The target is a bacterial DUF4332 domain-containing protein.

Target sequence: MTRLTEIEQIGSSYVDRLEDAGVETVEALLAACRTAAGRIELGRRTGISENLLLGWAQRAELETIDNLSEEFADLIEAAGVGGLQQLAEFDEAELLELLERSNERSQIVIELPDPYQVSDWISQAKSLPRLIEY

Starting binder sequence: SEEEEEEEEAEEEFNWIRSLMTAVLQGKRKLSVKTIFKFQEKAEKRAREMRESGELEGMSDSEADEKVKKAFEEILEEVEKEEEEEQ

Predicted structure:
């Protein structure tokens, strides 16, 4: 069981609202947000945007990738890549270019990932189980 | 403090706007890097304009979410069309 605070993007007021709705762990968040209908219902109960809920679930799904640091996960998210489904559709060169240009804008990391790291993340995204239905 | 609350609210809004851009991009396949960045630039500008114009005032969070996301969807369509015409 992983606490919600492991997802840094979730502010403390949102954590409180999620906990009041019975969502106290990352696993519970993923379960509740798996389907569009689930995201709609949780949004109704908590007052939280469905798109924010989706984004947090996508971040949790992304973090199932082995050897993906928090900094690089932040960079991928900032580049507009949400979750494993979208990540899996890039090839190595495309993703590396996107991350490089995103980092020029955001300066999230000091050193870009090397091509082998990027290729590995894409390979994992293609094989890992999908936790989110769109 | 009031200042800390204002900074947290601003950060939450930034994250909300980013979540909308990502959600719109999630619905598309094989977008070029150029298209993604052009979309993000225009979407961020549009969101700022909507805030400054007062277009979102008086709306519930759900209403604002829907309105801004729809605006972003329209922007992505425009950017994709422009990219096709340049090809």
């Amino acid at each position: 069981m992983t606490r919600l605070t492991e997802i840094e993007q979730i502010g403390s007021s949102y954590v409180d609202r999620l906990e009041d709705a019975g969502v106290e762990t990352v696993e519970a968040l993923l379960a509740a947000c798996r389907t569009a209908a689930g995201r709609i219902e949780l949004g109704r109960r908590t007052g939280i945007s469905e798109n924010l809920l989706l984004g947090w679930a996508q971040r949790a799904e992304l973090e199932t990738i082995d050897n993906l640091s928090e900094e690089f996960a932040d960079l991928i998210e900032a580049a507009g890549v949400g979750g494993l489904q979208q990540l899996a559709e890039f090839d190595e060169a495309e993703l590396l270019e996107l991350l490089e240009r995103s980092n020029e804008r955001s300066q999230i990391v000091i050193e870009l990932p090397d091509p082998y790291q990027v290729s590995d993340w894409i390979s994992q995204a293609k094989s890992l189980p999908r936790l989110i239905e769109y | 403090s009031e200042e800390e609350e204002e900074e947290e609210e601003a950060e939450e809004e930034f994250n909300w706007i980013r979540s909308l851009m990502t959600a719109v991009l999630q619905g598309k396949r094989k977008l070029s890097v150029k298209t993604i960045f052009k979309f993000q630039e225009k979407a961020e500008k549009r969101a700022r304009e909507m805030r400054e114009s007062g277009e979102l005032e008086g709306m519930s969070d759900s209403e604002a979410d829907e309105k801004v996301k729809k605006a972003f969807e329209e922007i992505l369509e425009e950017v994709e069309k422009e990219e096709e015409e340049e090809q």

All structures and binding outcomes here are computed predictions, not measurements.

E12Q/L20M/V33I is likely a large setback, and the starting design remains the incumbent. In the binder's first helix, Glu12 hydrogen-bonds to the target's Ser13 and rests against Tyr14; glutamine gives up both and lies by Gly11. Met20 meets the target's Asn51 as leucine did, but binder Asp65 loses its hydrogen bond to that residue. In the second helix, Ile33 keeps the target's Glu97 and Leu98 but loses Arg101. The damage cannot be assigned to any one replacement.

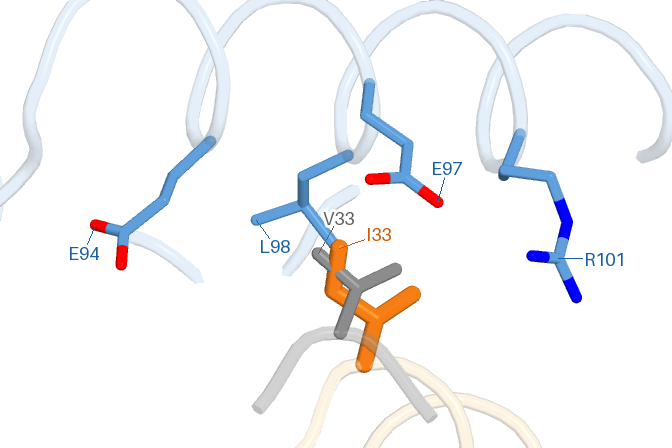
V33I beside the target's Glu94, Glu97, Leu98 and Arg101, with the old side chain gray, the new one orange and target residues blue. These views use one predicted model apiece and draw its polar contacts as dashes; the text counts only contacts that most of the models share.

At first look, R18K/I36L/F37L seems to hurt predicted binding, and it is dropped. Lys18, in the first helix, gains a salt bridge to the target's Glu77. In the second helix, Leu36 preserves contact with the target's Leu98, while Leu37 keeps Leu98 and Arg101 but falls short of Ser102, which phenylalanine reached. Elsewhere, binder Glu12 loses its hydrogen bond, Ser19 leaves the target's Leu52, and Arg29 loses its salt bridge to the target's Glu89. These scattered losses may outweigh the new ion pair.

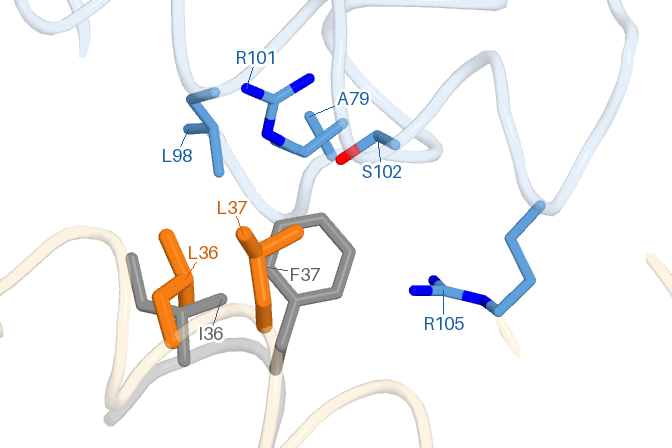
F37L and I36L with the target's Ala79, Leu98, Arg101, Ser102 and Arg105.

Should K30R be adopted, the target is expected to be held about equally tightly, so Lys30 stays. This binder loop residue only grazes the target's Glu89 and Glu94, and arginine, with the same charge, only grazes Glu89. Binder Glu12 loses its hydrogen bond here too, which suggests that this loss alone need not be costly.

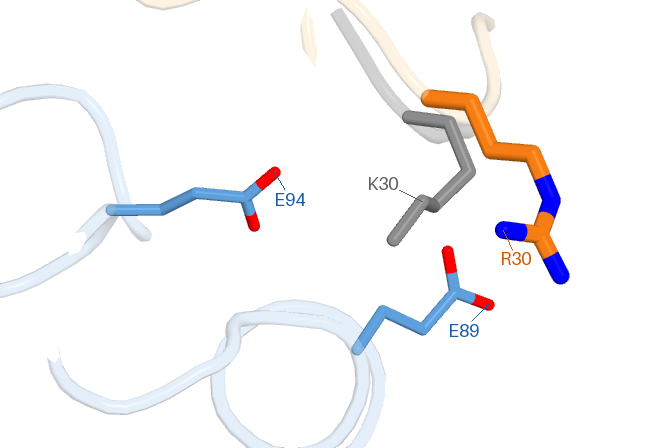
K30R near the target's Glu89 and Glu94.

Under E12D/R18S/K69R, predicted affinity goes down sharply, and the incumbent stands. The variant cannot be placed reliably on the target, so there are no new contacts to read. Aspartate may be too short to reach the target's Ser13 and Tyr14 as Glu12 does. However, the variant also alters the peripheral Arg18 and the third helix's Lys69, which hydrogen-bonds to the target's Asn51.

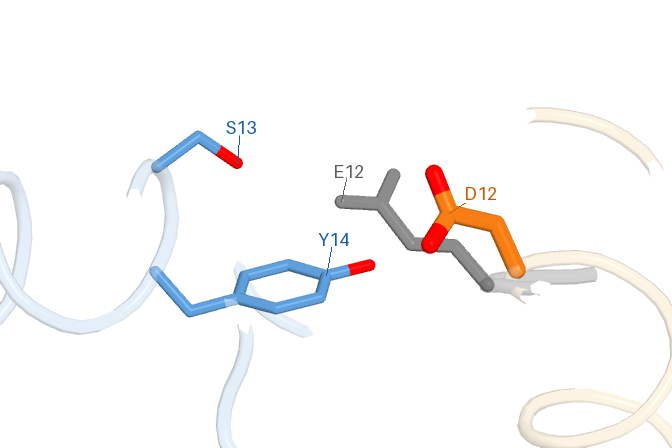
E12D, laid onto the earlier design's pose, with the target's Ser13 and Tyr14.

N15I/K28L/E44D is likely a major setback and is discarded. Ile15 settles against the target's Gln9 and Leu52, which asparagine only brushed, but its first-helix neighbours Trp16 and Ser19 lose Leu52. The branched side chain may be displacing them. Binder loop position 28 has no lasting contact either way. In the second helix, shortening Glu44 to aspartate removes a salt bridge to the target's Arg105.

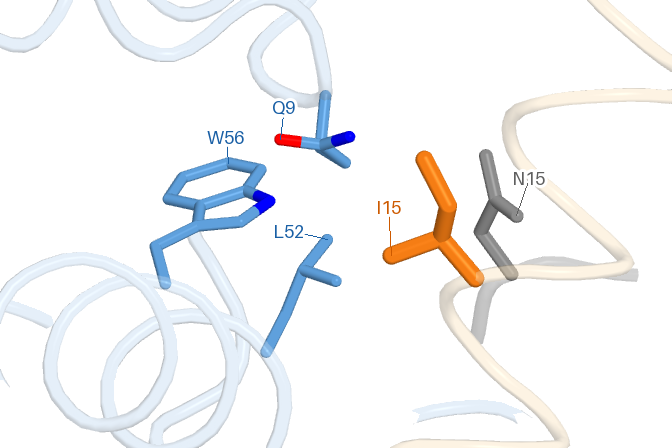
N15I among the target's Gln9, Leu52 and Trp56.

On inspection, T22I/Q26G seems to weaken predicted binding and is not kept. In the first helix, Ile22 lies against the target's Gly80 more fully than threonine did. Gly26 forfeits glutamine's hydrogen bond to the target's Gln58 and its contact with Tyr134, while binder Lys69 lets go of the target's Asn51. The pair trades polar contacts for a little nonpolar surface, but their separate effects are unresolved.

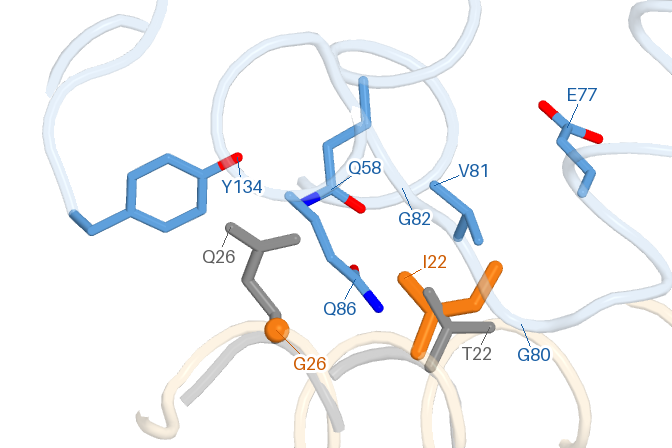
T22I and Q26G with the target's Gln58, Glu77, Gly80, Val81, Gly82, Gln86 and Tyr134.

Should N15M/L20N be adopted, the target is predicted to be held more tightly, and this variant becomes the incumbent. Leu20 could only lean on the target's Asn51, whereas Asn20 also hydrogen-bonds to it, amide to amide. Binder Asp65 and Lys69 give up their bonds to Asn51, while binder Gln40 gains one to the backbone of the target's Ala79. Met15 only skims the target's Leu52. The polar match at position 20 is thus the more plausible cause, although neither replacement is tested alone.

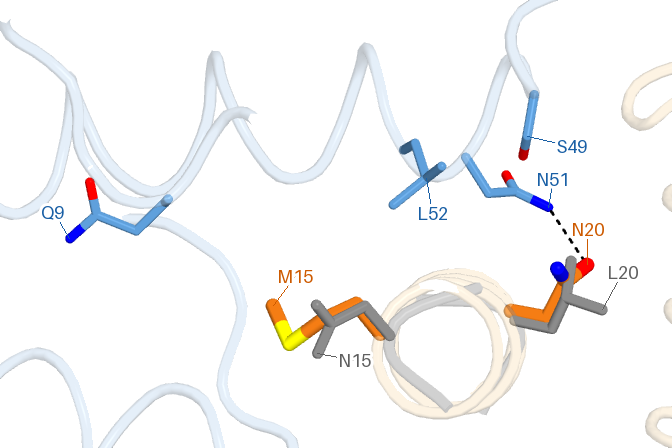
L20N and N15M with the target's Gln9, Ser49, Asn51 and Leu52.

Under V33Y/D65Y, computed affinity falls steeply, so the incumbent is retained. No dependable bound arrangement emerges. Binder Val33 had fitted against the target's Glu97 and Leu98, and Asp65, in the third helix, had hydrogen-bonded to the target's Ser49 and the backbone of Glu50. A bulky aromatic ring could plausibly disrupt either site.

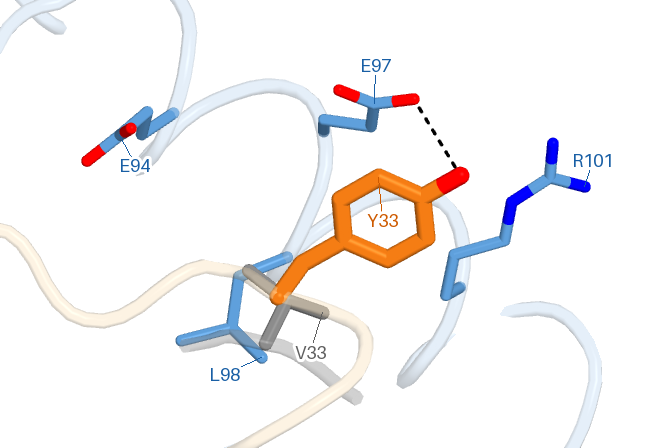
V33Y with the target's Glu94, Glu97, Leu98 and Arg101.

E8L/Q26A/D65E is likely a setback and is left behind. In the first helix, Leu8 loses glutamate's faint contact with the target's Ser12, and Ala26 cannot bond to the target's Gln58. The longer Glu65 still hydrogen-bonds to the target's Ser49 and now touches Asn51, but misses the backbone of Glu50. Aspartate's shorter reach may suit this site better.

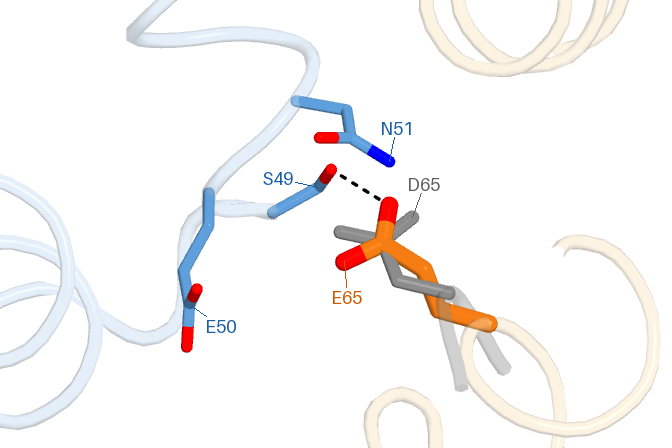
D65E beside the target's Ser49, Glu50 and Asn51.

Taken alone, S19A seems to help predicted binding, and it joins the incumbent. Alanine sits against the target's Asn51 and Leu52 just as serine did, so the contacts do not explain the gain. One reasonable inference is that serine's hydroxyl was partly buried without a partner, which costs energy. Alanine avoids that cost and also favors the helix it sits in.

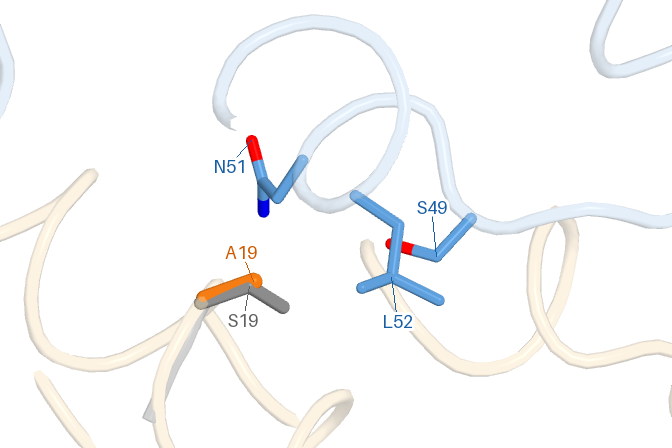
S19A with the target's Ser49, Asn51 and Leu52.

Should R18K/V33I/I36V be adopted, the target is expected to be held far more weakly, so all three are passed over. Lys18 largely withdraws from the target's Ala78. Ile33 adds contact with the target's Arg101, but the smaller Val36 loses the target's Leu98, as does binder Phe37. Uncovering this hydrophobic side chain is a plausible cause, though V33I and R18K each appeared in earlier weakened variants too.

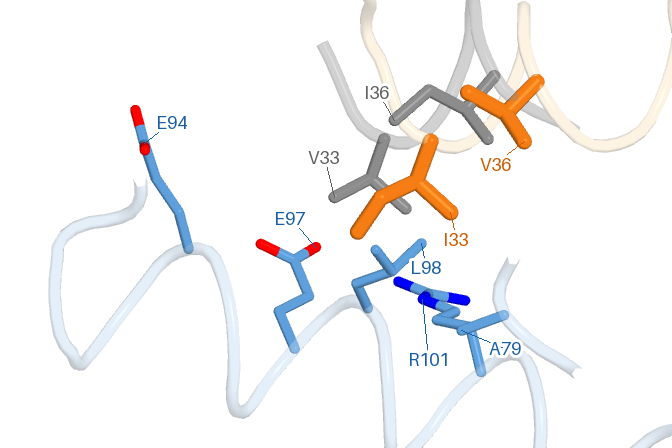
V33I and I36V with the target's Ala79, Glu94, Glu97, Leu98 and Arg101.

Under E12P, modelled affinity goes down, and Glu12 is kept. Proline offers no lasting contact in place of glutamate's with the target's Ser13 and Tyr14, and binder Glu8 loses a hydrogen bond to the target's Ser12. Because proline lacks the backbone hydrogen that a helix needs, distortion of the first helix may add to the loss of the side chain.

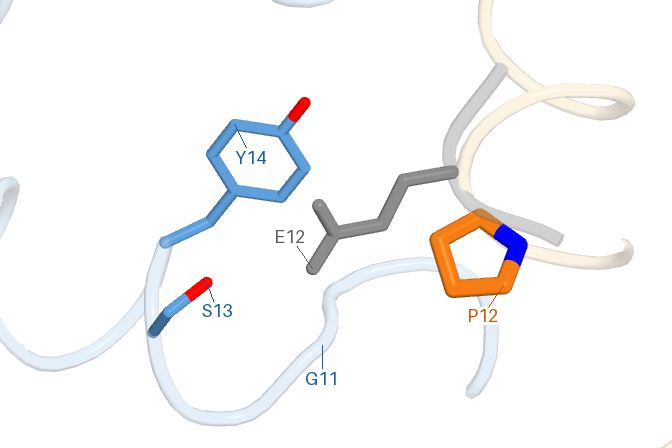
E12P near the target's Gly11, Ser13 and Tyr14.

F14G/Q26G/F37V is likely an improvement and becomes the incumbent. Binder position 14 makes no sustained contact before or after. Gly26 again surrenders the target's Gln58 and Tyr134, and Val37 keeps Arg101 but leaves Leu98 and Ser102. Meanwhile, binder Gln40 gains a hydrogen bond to the backbone of the target's Ala78. Removing bulk may let the second helix settle closer, but the contacts explain little. Since Q26G also appeared in a weakened variant, its own effect remains uncertain.

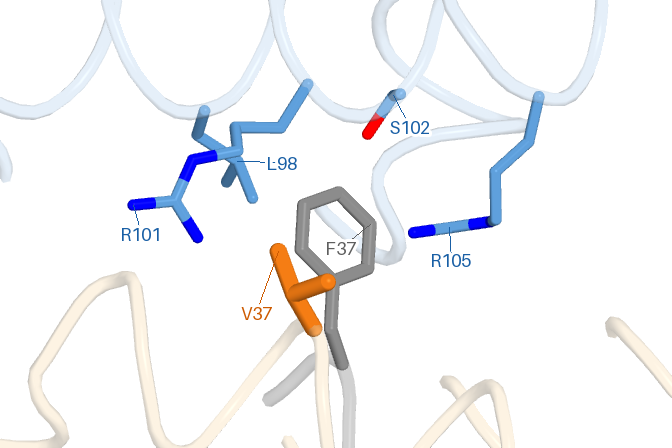
F37V with the target's Leu98, Arg101, Ser102 and Arg105.

On a first pass, T22I/A23I/F72A seems neutral for predicted binding and is not carried forward. Ile22 spreads from the target's Gly80 onto Glu77, Val81 and Gly82, and Ile23 adds Leu54 to its contact with Asn51. Position 72, in the third helix, stays off the interface. However, binder Ala19 loses the target's Asn51, and binder Asp61 loses the target's Gly47. The added bulk appears to redistribute contact without net benefit.

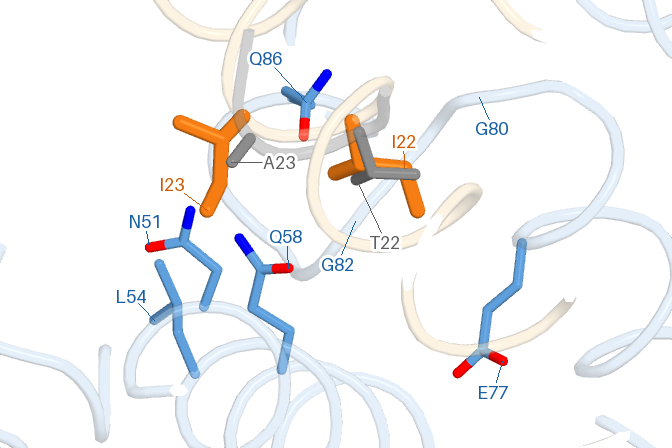
T22I and A23I with the target's Asn51, Leu54, Gln58, Glu77, Gly80, Gly82 and Gln86.

Should M15F be adopted, the target is predicted to be held more weakly, so Met15 stays. The ring reaches the target's Gln9, Leu52, Gly55, Trp56 and Glu77, far more than methionine does. Yet binder Ala19 loses the target's Asn51 and Leu52, and binder Glu12 loses its hydrogen bond. As with isoleucine here, an inflexible side chain seems to gain its own contacts at its neighbours' expense.

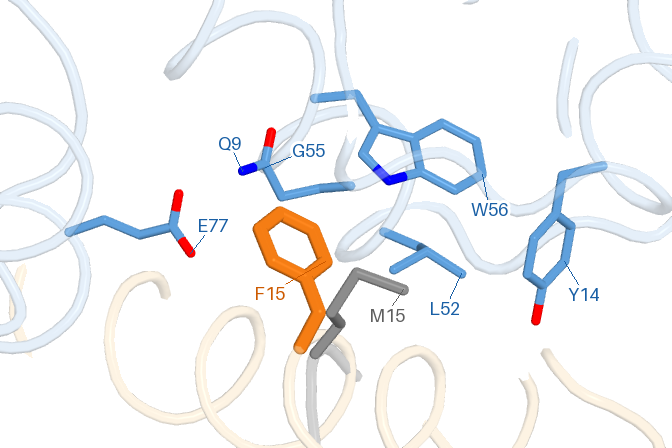
M15F among the target's Gln9, Tyr14, Leu52, Gly55, Trp56 and Glu77.

Under K34D, predicted affinity holds roughly steady, and the incumbent is unchanged. Lys34, in the second helix, has no persistent partner on the target. Aspartate forms a salt bridge with the target's Arg101 but also approaches the negatively charged Glu97, so attraction and repulsion probably cancel.

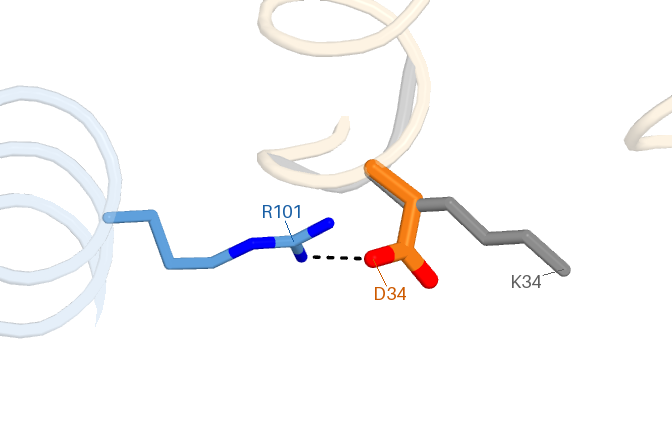
K34D beside the target's Arg101.

N20Q/T22Q is likely a setback and is set aside. Gln20 keeps the hydrogen bond to the target's Asn51 and adds one to Ser49, while Gln22 stays against the target's Gly80 and bonds to Gln58. These gains do not account for the result. Longer polar side chains may pay more to shed water and hold still than their new bonds return.

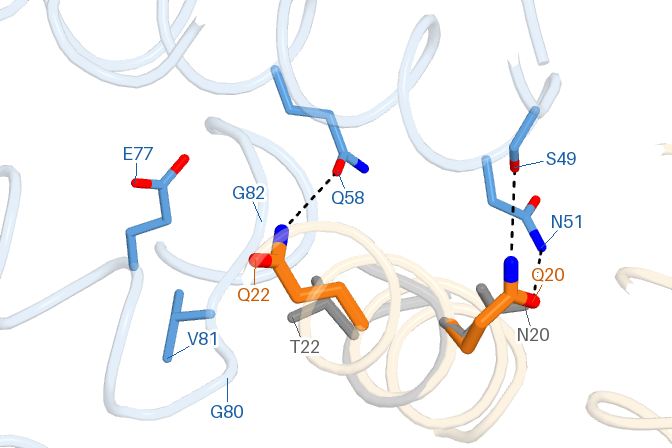
T22Q and N20Q with the target's Ser49, Asn51, Gln58, Glu77, Gly80, Val81 and Gly82.

The best design overall carries F14G/N15M/S19A/L20N/Q26G/F37V. It is predicted to bind far better than the starting design, with a confidently modelled interface.

Final binder sequence: SEEEEEEEEAEEEGMWIRANMTAVLGGKRKLSVKTIVKFQEKAEKRAREMRESGELEGMSDSEADEKVKKAFEEILEEVEKEEEEEQ

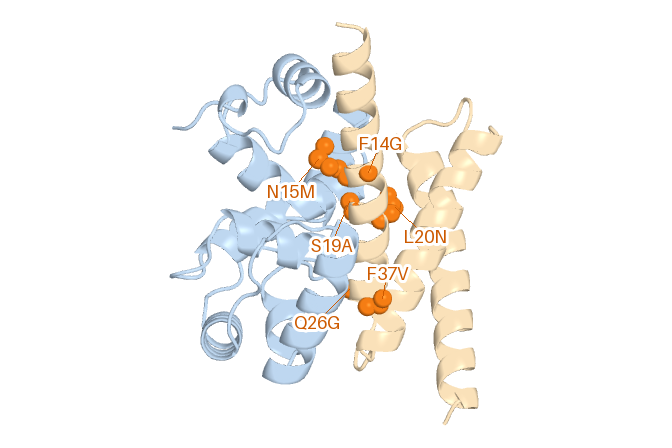
The final complex, with the target pale blue, the binder pale orange and side chains that differ from the start as orange spheres.

The predictions favor a close, modestly sized fit around the target's Asn51 and Leu52. The binder supplies this with alanine at 19, the best-isolated gain, a short amide at 20, and Trp16 and Ala23 alongside. Nearby, they favor glutamate at binder position 12 for the target's Ser13 and Tyr14, and aspartate at 65 for the target's Ser49 and Glu50 backbone. Binder Thr22 and Leu25 cover the target's Gly80.

On the second helix, the favored design has valine at 33 and isoleucine at 36 over the target's Leu98, valine at 37 against Arg101, and Gln40 bonding to Arg105 and the backbone of Ala78 and Ala79. Most of these preferences come from combined replacements and are tentative.

The predictions argue against proline at binder position 12 and a ring at 15 and, less directly, against enlarging 33, shrinking 36, or lengthening 20 and 65. Above all, they give little reward for new contacts that displace existing ones.